# Nanobody design against an HLA-E-like alpha chain

An aspartate lies on a helix just one turn from a leucine, placing a negative charge beside a greasy patch. It belongs to the site considered here on the HLA class I histocompatibility antigen, alpha chain E-like, from Hoplias malabaricus. The sequence shown may cover only part of that protein.

Target sequence: MVFPKERTWNKHTLFYLFTVQSEESSHNIYQFSAVTLLDDTQTDSYSSRDGIRTPKQSWMKEIEESVWRTGTEKLKNEEQWVNKVLQLQLEAFRHKASERHVLQWRNGCEGVKLPDGSVSTLNCINEYGYDGEDLMSYNWTSRQWSVSVKEAQETVEKFNSGSGLDPVLSCQDCVKWMEIYLQHSPQHTPSEYLETCRNQSL

Starting nanobody: EVQLQESGGGLVQAGGSLRLSCAASGSIKNIYSYGWYRQAPGKQREVVAVIFEGLGEFYVDSVKGRFTISRDNAKNTVYLQMNSLKPEDTAVYYCNVVYGSLFYGNEWGKGTLVTVSS

In silico complex, binder last:
């Protein structure tokens, strides 16, 4: 196995994976979950069933209460948002809310930690999937949403008309959260990270 | 309903300073961010600086160390202090606020022109 010894340990990733699914239920209750990954290590989770944001690393418990609350409120707002997007896809695909369908939203950033502790942005992603297939994604060169399937066309038109959070702003927000997490996270090295990933067989 | 009004733009010599103000009127709930953006002729609008509620400030690399975003909560006003101005800072500067659940609230000011002469 080739183990890279290059200067990539200053490069970091932060990804959010949001999942919402419709349930076969007369209550129109949807299951929502959110997973946050810093350098592929889970920092915290939130689910509508538990109703709370749960730290998954000991150092996450050291985040200041006001910052933690800000992040929790963001997750609650994102829960409402992805439910709205799910409803749009149910309508666009002519599916019933009583049927089980899944919307996934993945967004995040890649950045380089600078000597002063700030993070310089390298890349961002913002993409949606529906029932396991690509649905729509943001094109960073054109600064427009693009469809992967024709059923997403009306939703993409709404997104390109300003519906929802601007992906550029979301990318900058991701970088701010990355800076916060790296201030609290123990030192990450390529060797230490790769060992942790090997020990967590998935 | 939220309305934004920028002020403080004008003509300034390179190396000079300006302070832009953005007054918000109306009721604002659940603030996500306040920001300053700019659009130079023939270019897309770009971010200059953003305050993320509860998190802190973001600056585009080209203005770090020269520009400072701040706000006065009592006056519902956001400021952009611009120091060491360069001709490439010439643009129309826009104030922006994002707020509310589901990010419905996304309001822009009318813009204020900043011209930096060499």
């Amino acid at each position: 196995m080739v183990f890279p010894k290059e200067r990539t340990w200053n490069k970091h990733t932060l990804f959010y994976l949001f999942t919402v699914q419709s349930e076969e239920s007369s209550h129109n209750i949807y299951q929502f979950s959110a997973v946050t990954l810093l350098d592929d290590t889970q920092t915290d989770s939130y689910s509508s069933r538990d109703g709370i944001r749960t730290p998954k690393q000991s150092w996450m418990k050291e985040i200041e209460e006001s910052v933690w609350r800000t992040g929790t409120e963001k997750l609650k707002n994102e829960e409402q948002w992805v439910n709205k997007v799910l409803q749009l896809q149910l309508e666009a695909f002519r599916h019933k809310a009583s049927e089980r369908h899944v919307l996934q939203w993945r967004n995040g950033c890649e950045g380089v930690k600078l000597p002063d502790g700030s993070v310089s942005t390298l890349n961002c992603i913002n993409e949606y999937g529906y029932d396991g297939e690509d649905l729509m994604s943001y094109n960073w060169t054109s600064r427009q949403w693009s469809v992967s399937v024709k059923e997403a066309q009306e939703t993409v038109e709404k997104f390109n008309s300003g519906s929802g959070l601007d992906p550029v702003l979301s990318c900058q927000d991701c970088v701010k959260w990355m800076e916060i997490y790296l201030q609290h996270s123990p030192q990450h090295t390529p060797s230490e990270y790769l060992e942790t990933c090997r020990n967590q067989s998935l | 309903e939220v309305q934004l009004q920028e002020s403080g733009g004008g003509l300034v010599q390179a190396g000079g300073s300006l302070r832009l103000s953005c007054a918000a009127s109306g009721s604002i709930k659940n603030i996500y961010s306040y920001g300053w953006y700019r659009q130079a002729p023939g270019k897309q609008r770009e971010v200059v600086a953003v305050i993320f509620e509860g998190l802190g400030e973001f600056y585009v690399d080209s203005v770090k160390g020269r520009f400072t975003i701040s706000r006065d909560n009592a006056k519902n006003t956001v400021y952009l202090q611009m120091n060491s101005l360069k001709p490439e800072d010439t643009a129309v500067y826009y104030c922006n606020v994002v707020y509310g659940s589901l990010f419905y609230g996304n309001e822009w000011g009318k813009g204020t022109l900043v011209t930096v002469s060499s």

Both chains are numbered sequentially, with no antibody numbering scheme. Every structure and outcome here comes from computation, not from an assay. Each round modifies the current lead, meaning the best design so far, and is compared with it.

## The CDR loops along the target's helices

Round 1 makes the change Val98Pro in the binder's CDR3, where the valine rests against target Leu169. Predicted binding is far worse than that of the current lead. The variant cannot be placed on the target with confidence. Proline lacks a backbone NH and restricts the chain, so it may distort the base of the loop.

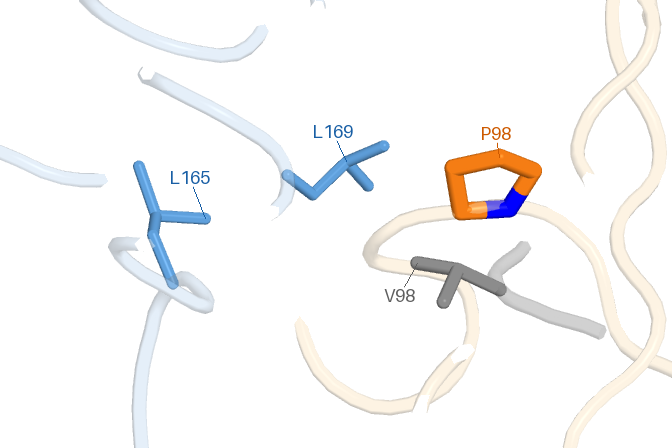
Val98Pro near target Leu165 and Leu169, with the old side chain gray, the new one orange and target residues blue. The close-ups each come from a single predicted structure, whose polar contacts are dashed; the discussion ignores those that don't recur across predictions.

Round 2 combines Ser33Arg, Glu53Asp and Ser101Phe, one in each CDR. The old residues only graze target Leu169, Thr70 and Asn77, respectively. Should these changes be adopted, the target is expected to be held far more weakly. No reliable binding arrangement emerges. Arginine and phenylalanine may be too bulky for these spots, but no single change can be blamed.

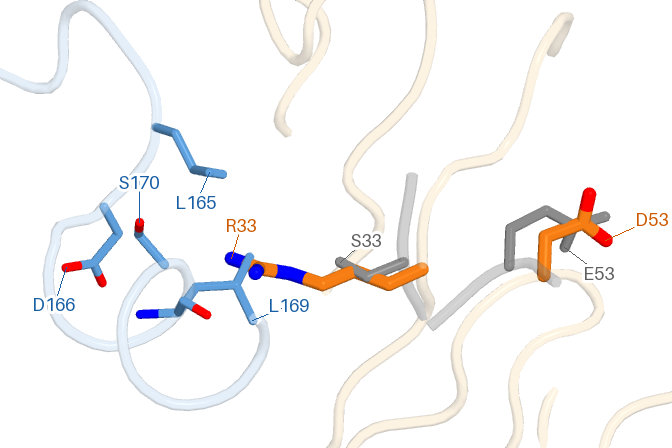
Ser33Arg and Glu53Asp, laid onto the earlier pose, with target Leu165, Asp166, Leu169 and Ser170.

Round 3 tries Leu55Ile in CDR2, where the leucine contacts target Thr70 and Trp177. Relative to the current lead, this makes the modelled interaction far stronger, and the variant becomes the lead. Ile55 lies against Trp177 and Ile180, suggesting that its earlier branch point fits this hydrophobic patch better.

The rest of the interface shifts too. Binder Gly100 gains a backbone hydrogen bond to target Asn77, and binder Phe103 meets Trp81 and Lys84. Binder Tyr32 and Val98 lose contact with Leu169, and Val47 with Gln172.

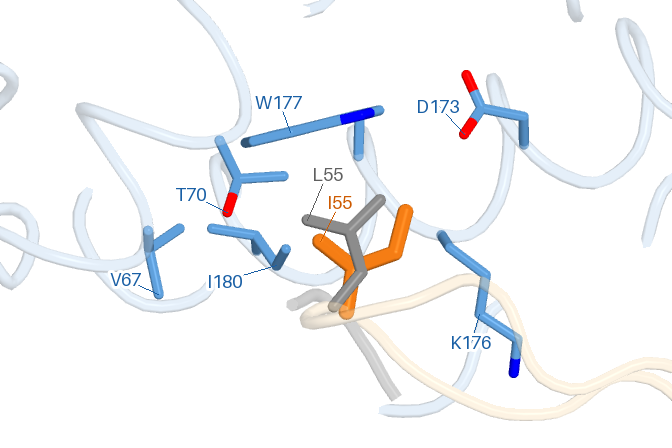
Leu55Ile among target Thr70, Lys176, Trp177 and Ile180.

Round 4 introduces Tyr32Ile in CDR1. The tyrosine leans on target Leu165 and Asp173 and hydrogen-bonds to the aspartate. Benchmarked against the current lead, the variant ranks far lower for predicted binding. Its position on the target is uncertain. Isoleucine is hydrophobic, but it probably lacks the reach of tyrosine and has no hydroxyl to offer Asp173.

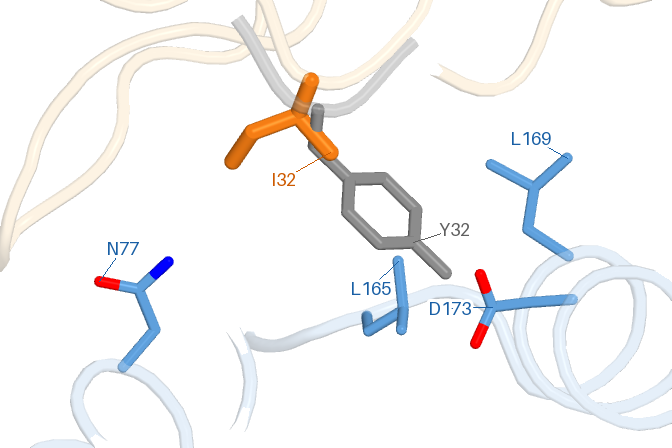
Tyr32Ile, laid onto the earlier pose, with target Leu165, Leu169 and Asp173.

Round 5 tests Ser101Gly in CDR3, where the serine brushes target Asn77. Computed binding is worse than that of the current lead. Gly101 skims Asn77 and Gln80, while binder Gly100 loses its backbone bond to Asn77. A second glycine in a row may leave the loop too flexible.

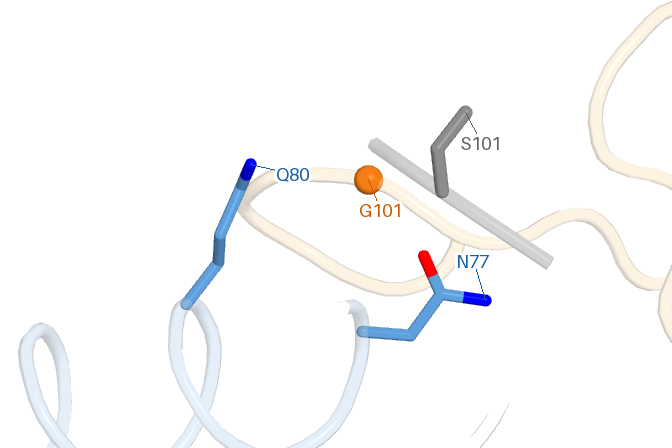
Ser101Gly beside target Asn77 and Gln80.

Round 6 makes the change Tyr32Trp, replacing the binder ring that touches target Leu165 and bonds to Asp173. With it, the target is predicted to be held far more weakly. The nanobody adopts a different pose, with Trp32 against target Phe15, Leu17 and Arg106. The larger ring presumably cannot reproduce tyrosine's fit, so being aromatic is not enough.

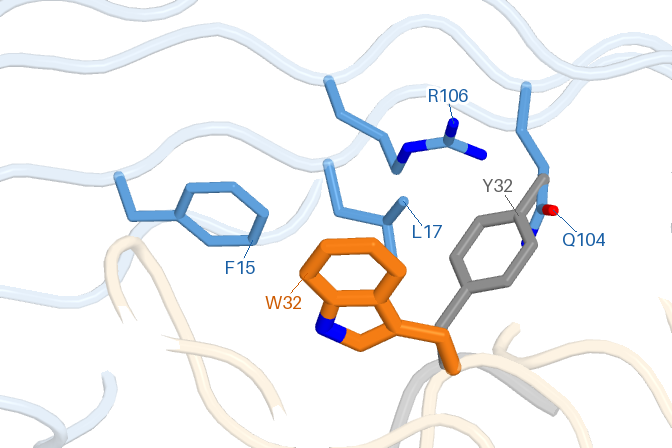
Tyr32Trp, with the old binder laid onto the new pose, near target Phe15, Leu17 and Arg106.

Round 7 tries Tyr104Ser in CDR3. In the current lead, this tyrosine lies against target Glu78, Gly164 and Leu165. The change leaves the modelled interaction about as strong as before and is not kept. Ser104 makes no lasting contact, and binder Leu102 takes over from Phe103 against target Trp81. The ring appears dispensable, perhaps because the loop rearranges to compensate.

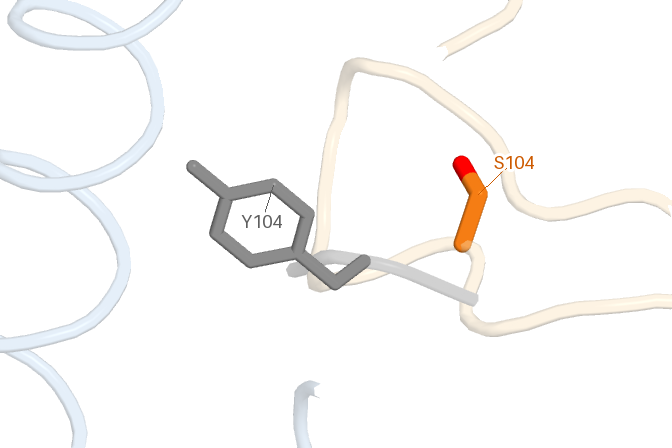
Tyr104Ser, with the old binder laid onto the new pose and no target residue close enough to draw.

Round 8 puts Tyr104Lys at the same spot by target Glu78, Gly164 and Leu165. Against the current lead, the variant ranks far lower for computed binding. No dependable pose is found. Since serine is tolerated, losing the ring is an unlikely explanation. A long, positive side chain may sit badly near Leu165 and target Lys74, despite the nearby glutamate.

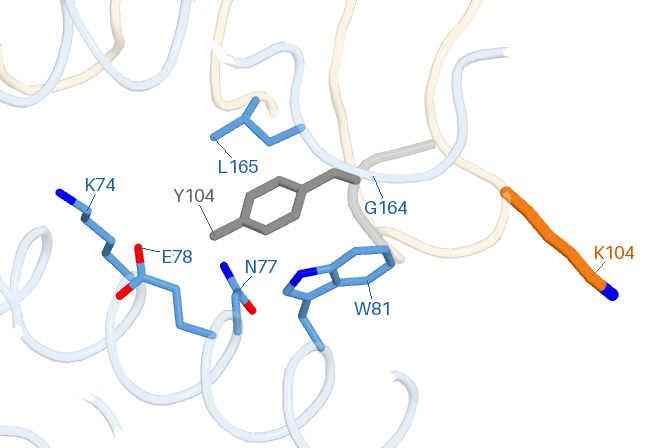
Tyr104Lys, laid onto the earlier pose, with target Lys74, Glu78, Trp81 and Leu165.

## The surface around target Leu169 and Asn77

Round 9 introduces Phe52Ile in CDR2, where the phenylalanine covers target Leu169, Gln172 and Asp173. Predicted binding falls far below that of the current lead, and the variant has no well-defined placement. A flat ring can span neighbouring helix turns, which a shorter, branched side chain probably cannot do.

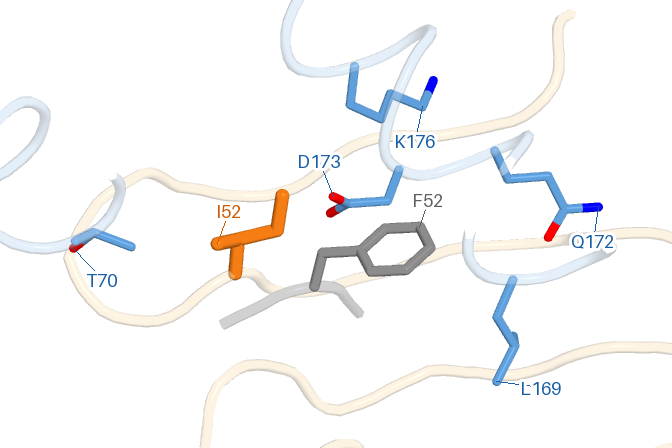
Phe52Ile facing target Leu169, Gln172, Asp173 and Lys176.

Round 10 tests Ser101Leu, again altering the binder serine that grazes target Asn77. Should it be adopted, the expected grip on the target is weaker. Leu101 also makes only glancing contact there. Binder Tyr32, Val47 and Phe58 pick up contacts with target Leu169, Gln172 and Lys176, respectively, but Gly100 loses its bond to Asn77 and Phe103 leaves Trp81 and Lys84. With both glycine and leucine faring worse, serine may help to shape the loop.

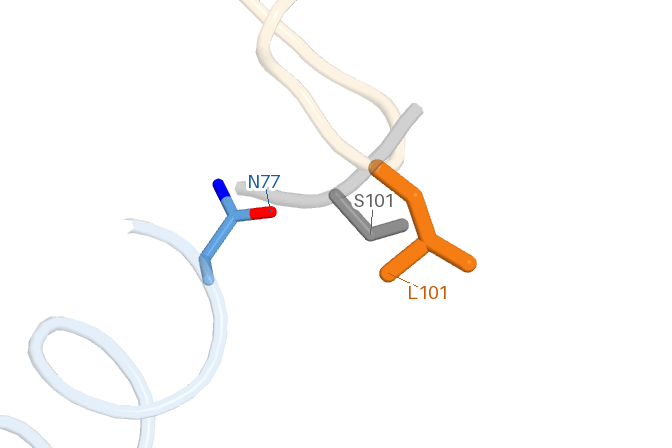
Ser101Leu next to target Asn77.

Round 11 makes the change Tyr32Leu at the binder's contact with target Leu165 and Asp173. This makes the computed interaction far weaker than the current lead's. The complex cannot be modelled with confidence. Like isoleucine, leucine offers hydrophobic surface without a hydrogen bond donor, and that seems insufficient here.

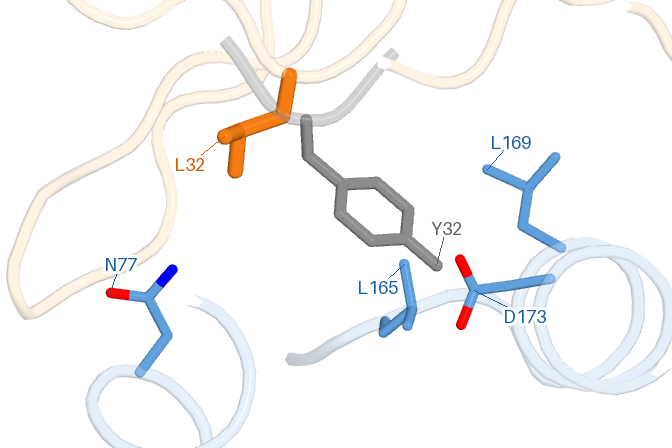
Tyr32Leu, laid onto the earlier pose, with target Leu165, Leu169 and Asp173.

Round 12 tries Gly100Phe in CDR3, where the glycine backbone bonds to target Asn77. The variant ranks below the current lead for predicted binding. Phe100 lies along target Glu73, Lys74 and Asn77, but the backbone bond is gone. Binder Tyr32 and Val98 regain Leu169, and Tyr104 bonds to Asn77. The added contacts do not explain the decline, though a rigid ring may suit this polar stretch poorly.

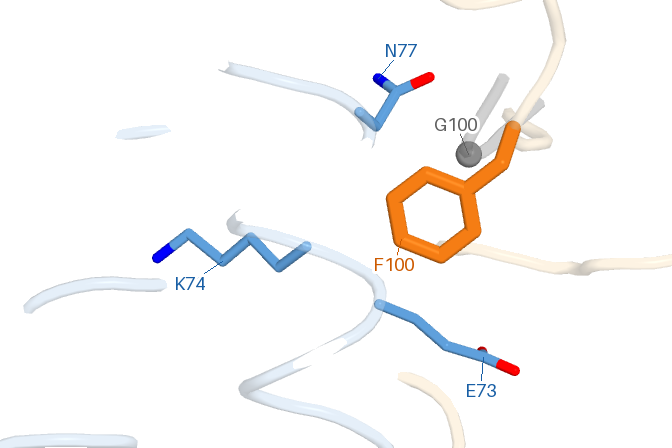
Gly100Phe against target Glu73, Lys74 and Asn77.

Round 13 introduces Tyr32Glu in place of the binder tyrosine that meets target Leu165 and bonds to Asp173. Modelled binding is far worse than that of the current lead. Glu32 bonds to target Asn77 instead. Binder Tyr37 gains a bond to Asp166 and Tyr104 touches Asn77, while Gly100 loses its bond and Phe103 leaves Trp81. Glutamate probably fails to cover Leu165, and its charge would repel Asp173.

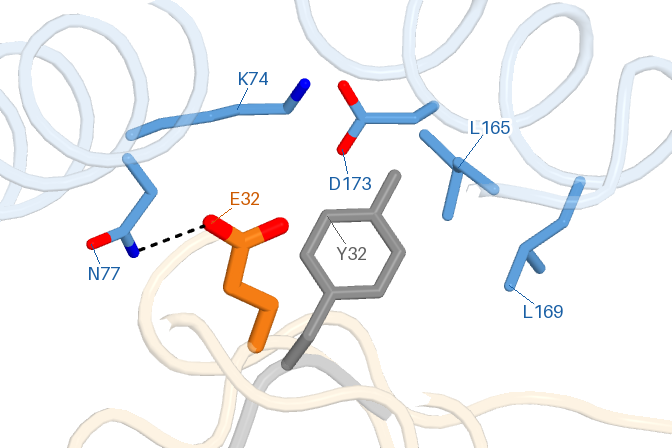
Tyr32Glu with target Asn77, Leu165 and Asp173.

Round 14 combines Tyr32Phe, Phe52Ile and Gly100Asp. In the binder, Tyr32 meets target Leu165 and Asp173, Phe52 covers Leu169, Gln172 and Asp173, and Gly100 bonds to Asn77. With all three changes, the target is expected to be held far more weakly. No trustworthy pose results. Phe52Ile alone causes a large predicted loss, so this round cannot show what the other two changes cost.

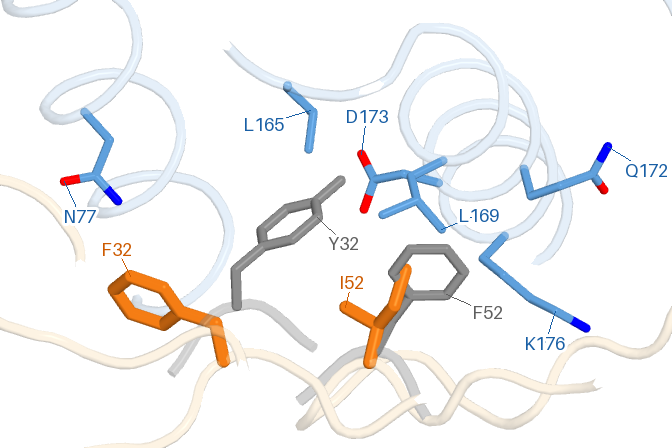
Tyr32Phe and Phe52Ile, laid onto the earlier pose, with target Leu165, Leu169, Gln172 and Asp173.

Round 15 tests Phe52Arg, replacing the binder ring over target Leu169, Gln172 and Asp173. It makes the predicted interaction far weaker, and the nanobody's placement is again unresolved. Arginine could in principle pair with Asp173, but it also brings positive charge near target Lys176. Together with the isoleucine result, this suggests a preference for a broad, uncharged ring.

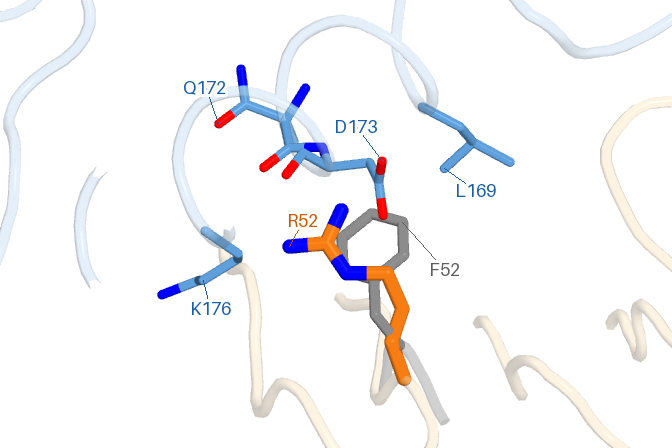
Phe52Arg, laid onto the earlier pose, with target Leu169, Gln172, Asp173 and Lys176.

## The CDR3 tip and the helix bearing target Trp81

Round 16 makes the change Phe103Gln. The binder's phenylalanine rests on target Gln80, Trp81 and Lys84. Benchmarked against the current lead, the variant ranks higher for computed binding and replaces it. Gln103 keeps only the Lys84 contact, while framework Tyr37 gains a hydrogen bond to target Asp166. Removing the ring may let the nanobody settle better against this largely polar surface.

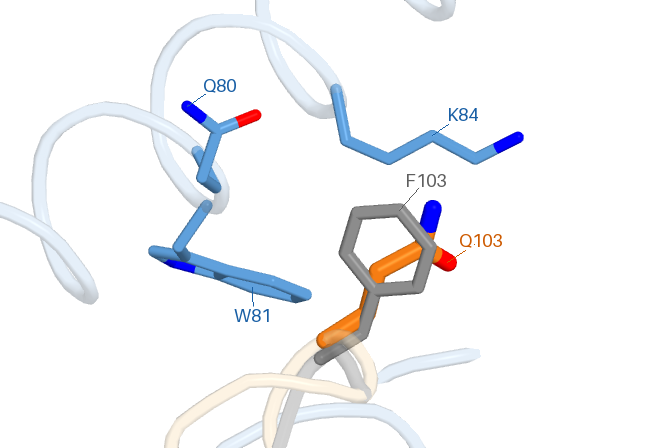
Phe103Gln beside target Gln80, Trp81 and Lys84.

Round 17 combines Tyr99His, Gly100Leu and Gln103Gly in CDR3. Beforehand, Tyr99 has no consistent target contact, Gly100 now only brushes target Asn77, and Gln103 touches Lys84. Predicted binding is better than that of the current lead, and all three changes are carried forward.

His99 still makes no lasting contact, Leu100 lies against target Glu73 and Asn77, and the Gly103 backbone bonds to Asn77. Binder Leu102 gains a backbone bond to Lys84, Asn106 bonds to the backbone of target Gly164, and Val47 meets Val168. Glycine may let the loop turn closer to the helix, and leucine may fit where phenylalanine did not, but no change can be credited individually.

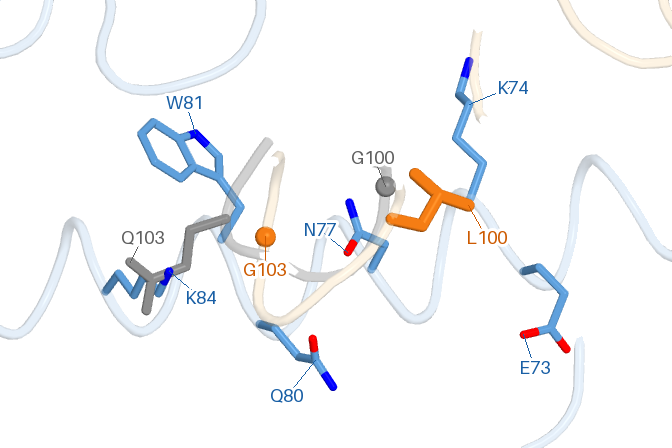
Gln103Gly and Gly100Leu with target Glu73, Asn77, Gln80 and Lys84.

## The whole interface

The best design is the lead from round 17, which differs from the start by Leu55Ile, Tyr99His, Gly100Leu and Phe103Gly. Its predicted binding is far better than the starting nanobody's, and its interface is modelled with confidence.

Final nanobody: EVQLQESGGGLVQAGGSLRLSCAASGSIKNIYSYGWYRQAPGKQREVVAVIFEGIGEFYVDSVKGRFTISRDNAKNTVYLQMNSLKPEDTAVYYCNVVHLSLGYGNEWGKGTLVTVSS

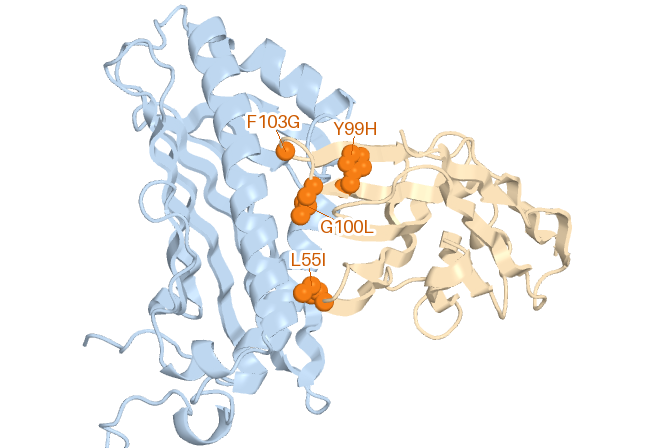
The final complex, with the target pale blue, the binder pale orange and side chains that differ from the start as orange spheres.

The predictions favor three anchors on the binder. Position 32 wants tyrosine, with a ring against target Leu165 and a hydrogen bond to Asp173. Position 52 wants phenylalanine across Leu169, Gln172, Asp173 and Lys176. Position 55 does best with isoleucine against Trp177 and Ile180.

In CDR3, they favor serine at 101, glutamine over phenylalanine at 103, and a backbone able to bond to target Asn77, Gln80 and Lys84. Leu100 and Gly103 are supported only in combination with His99. Position 104 accepts tyrosine or serine.

They argue against proline at 98, phenylalanine at 100, lysine at 104, and aliphatic or charged replacements at 32 and 52. Tryptophan is no substitute for Tyr32, and a nearby target acid is not sufficient reason to add a positive charge.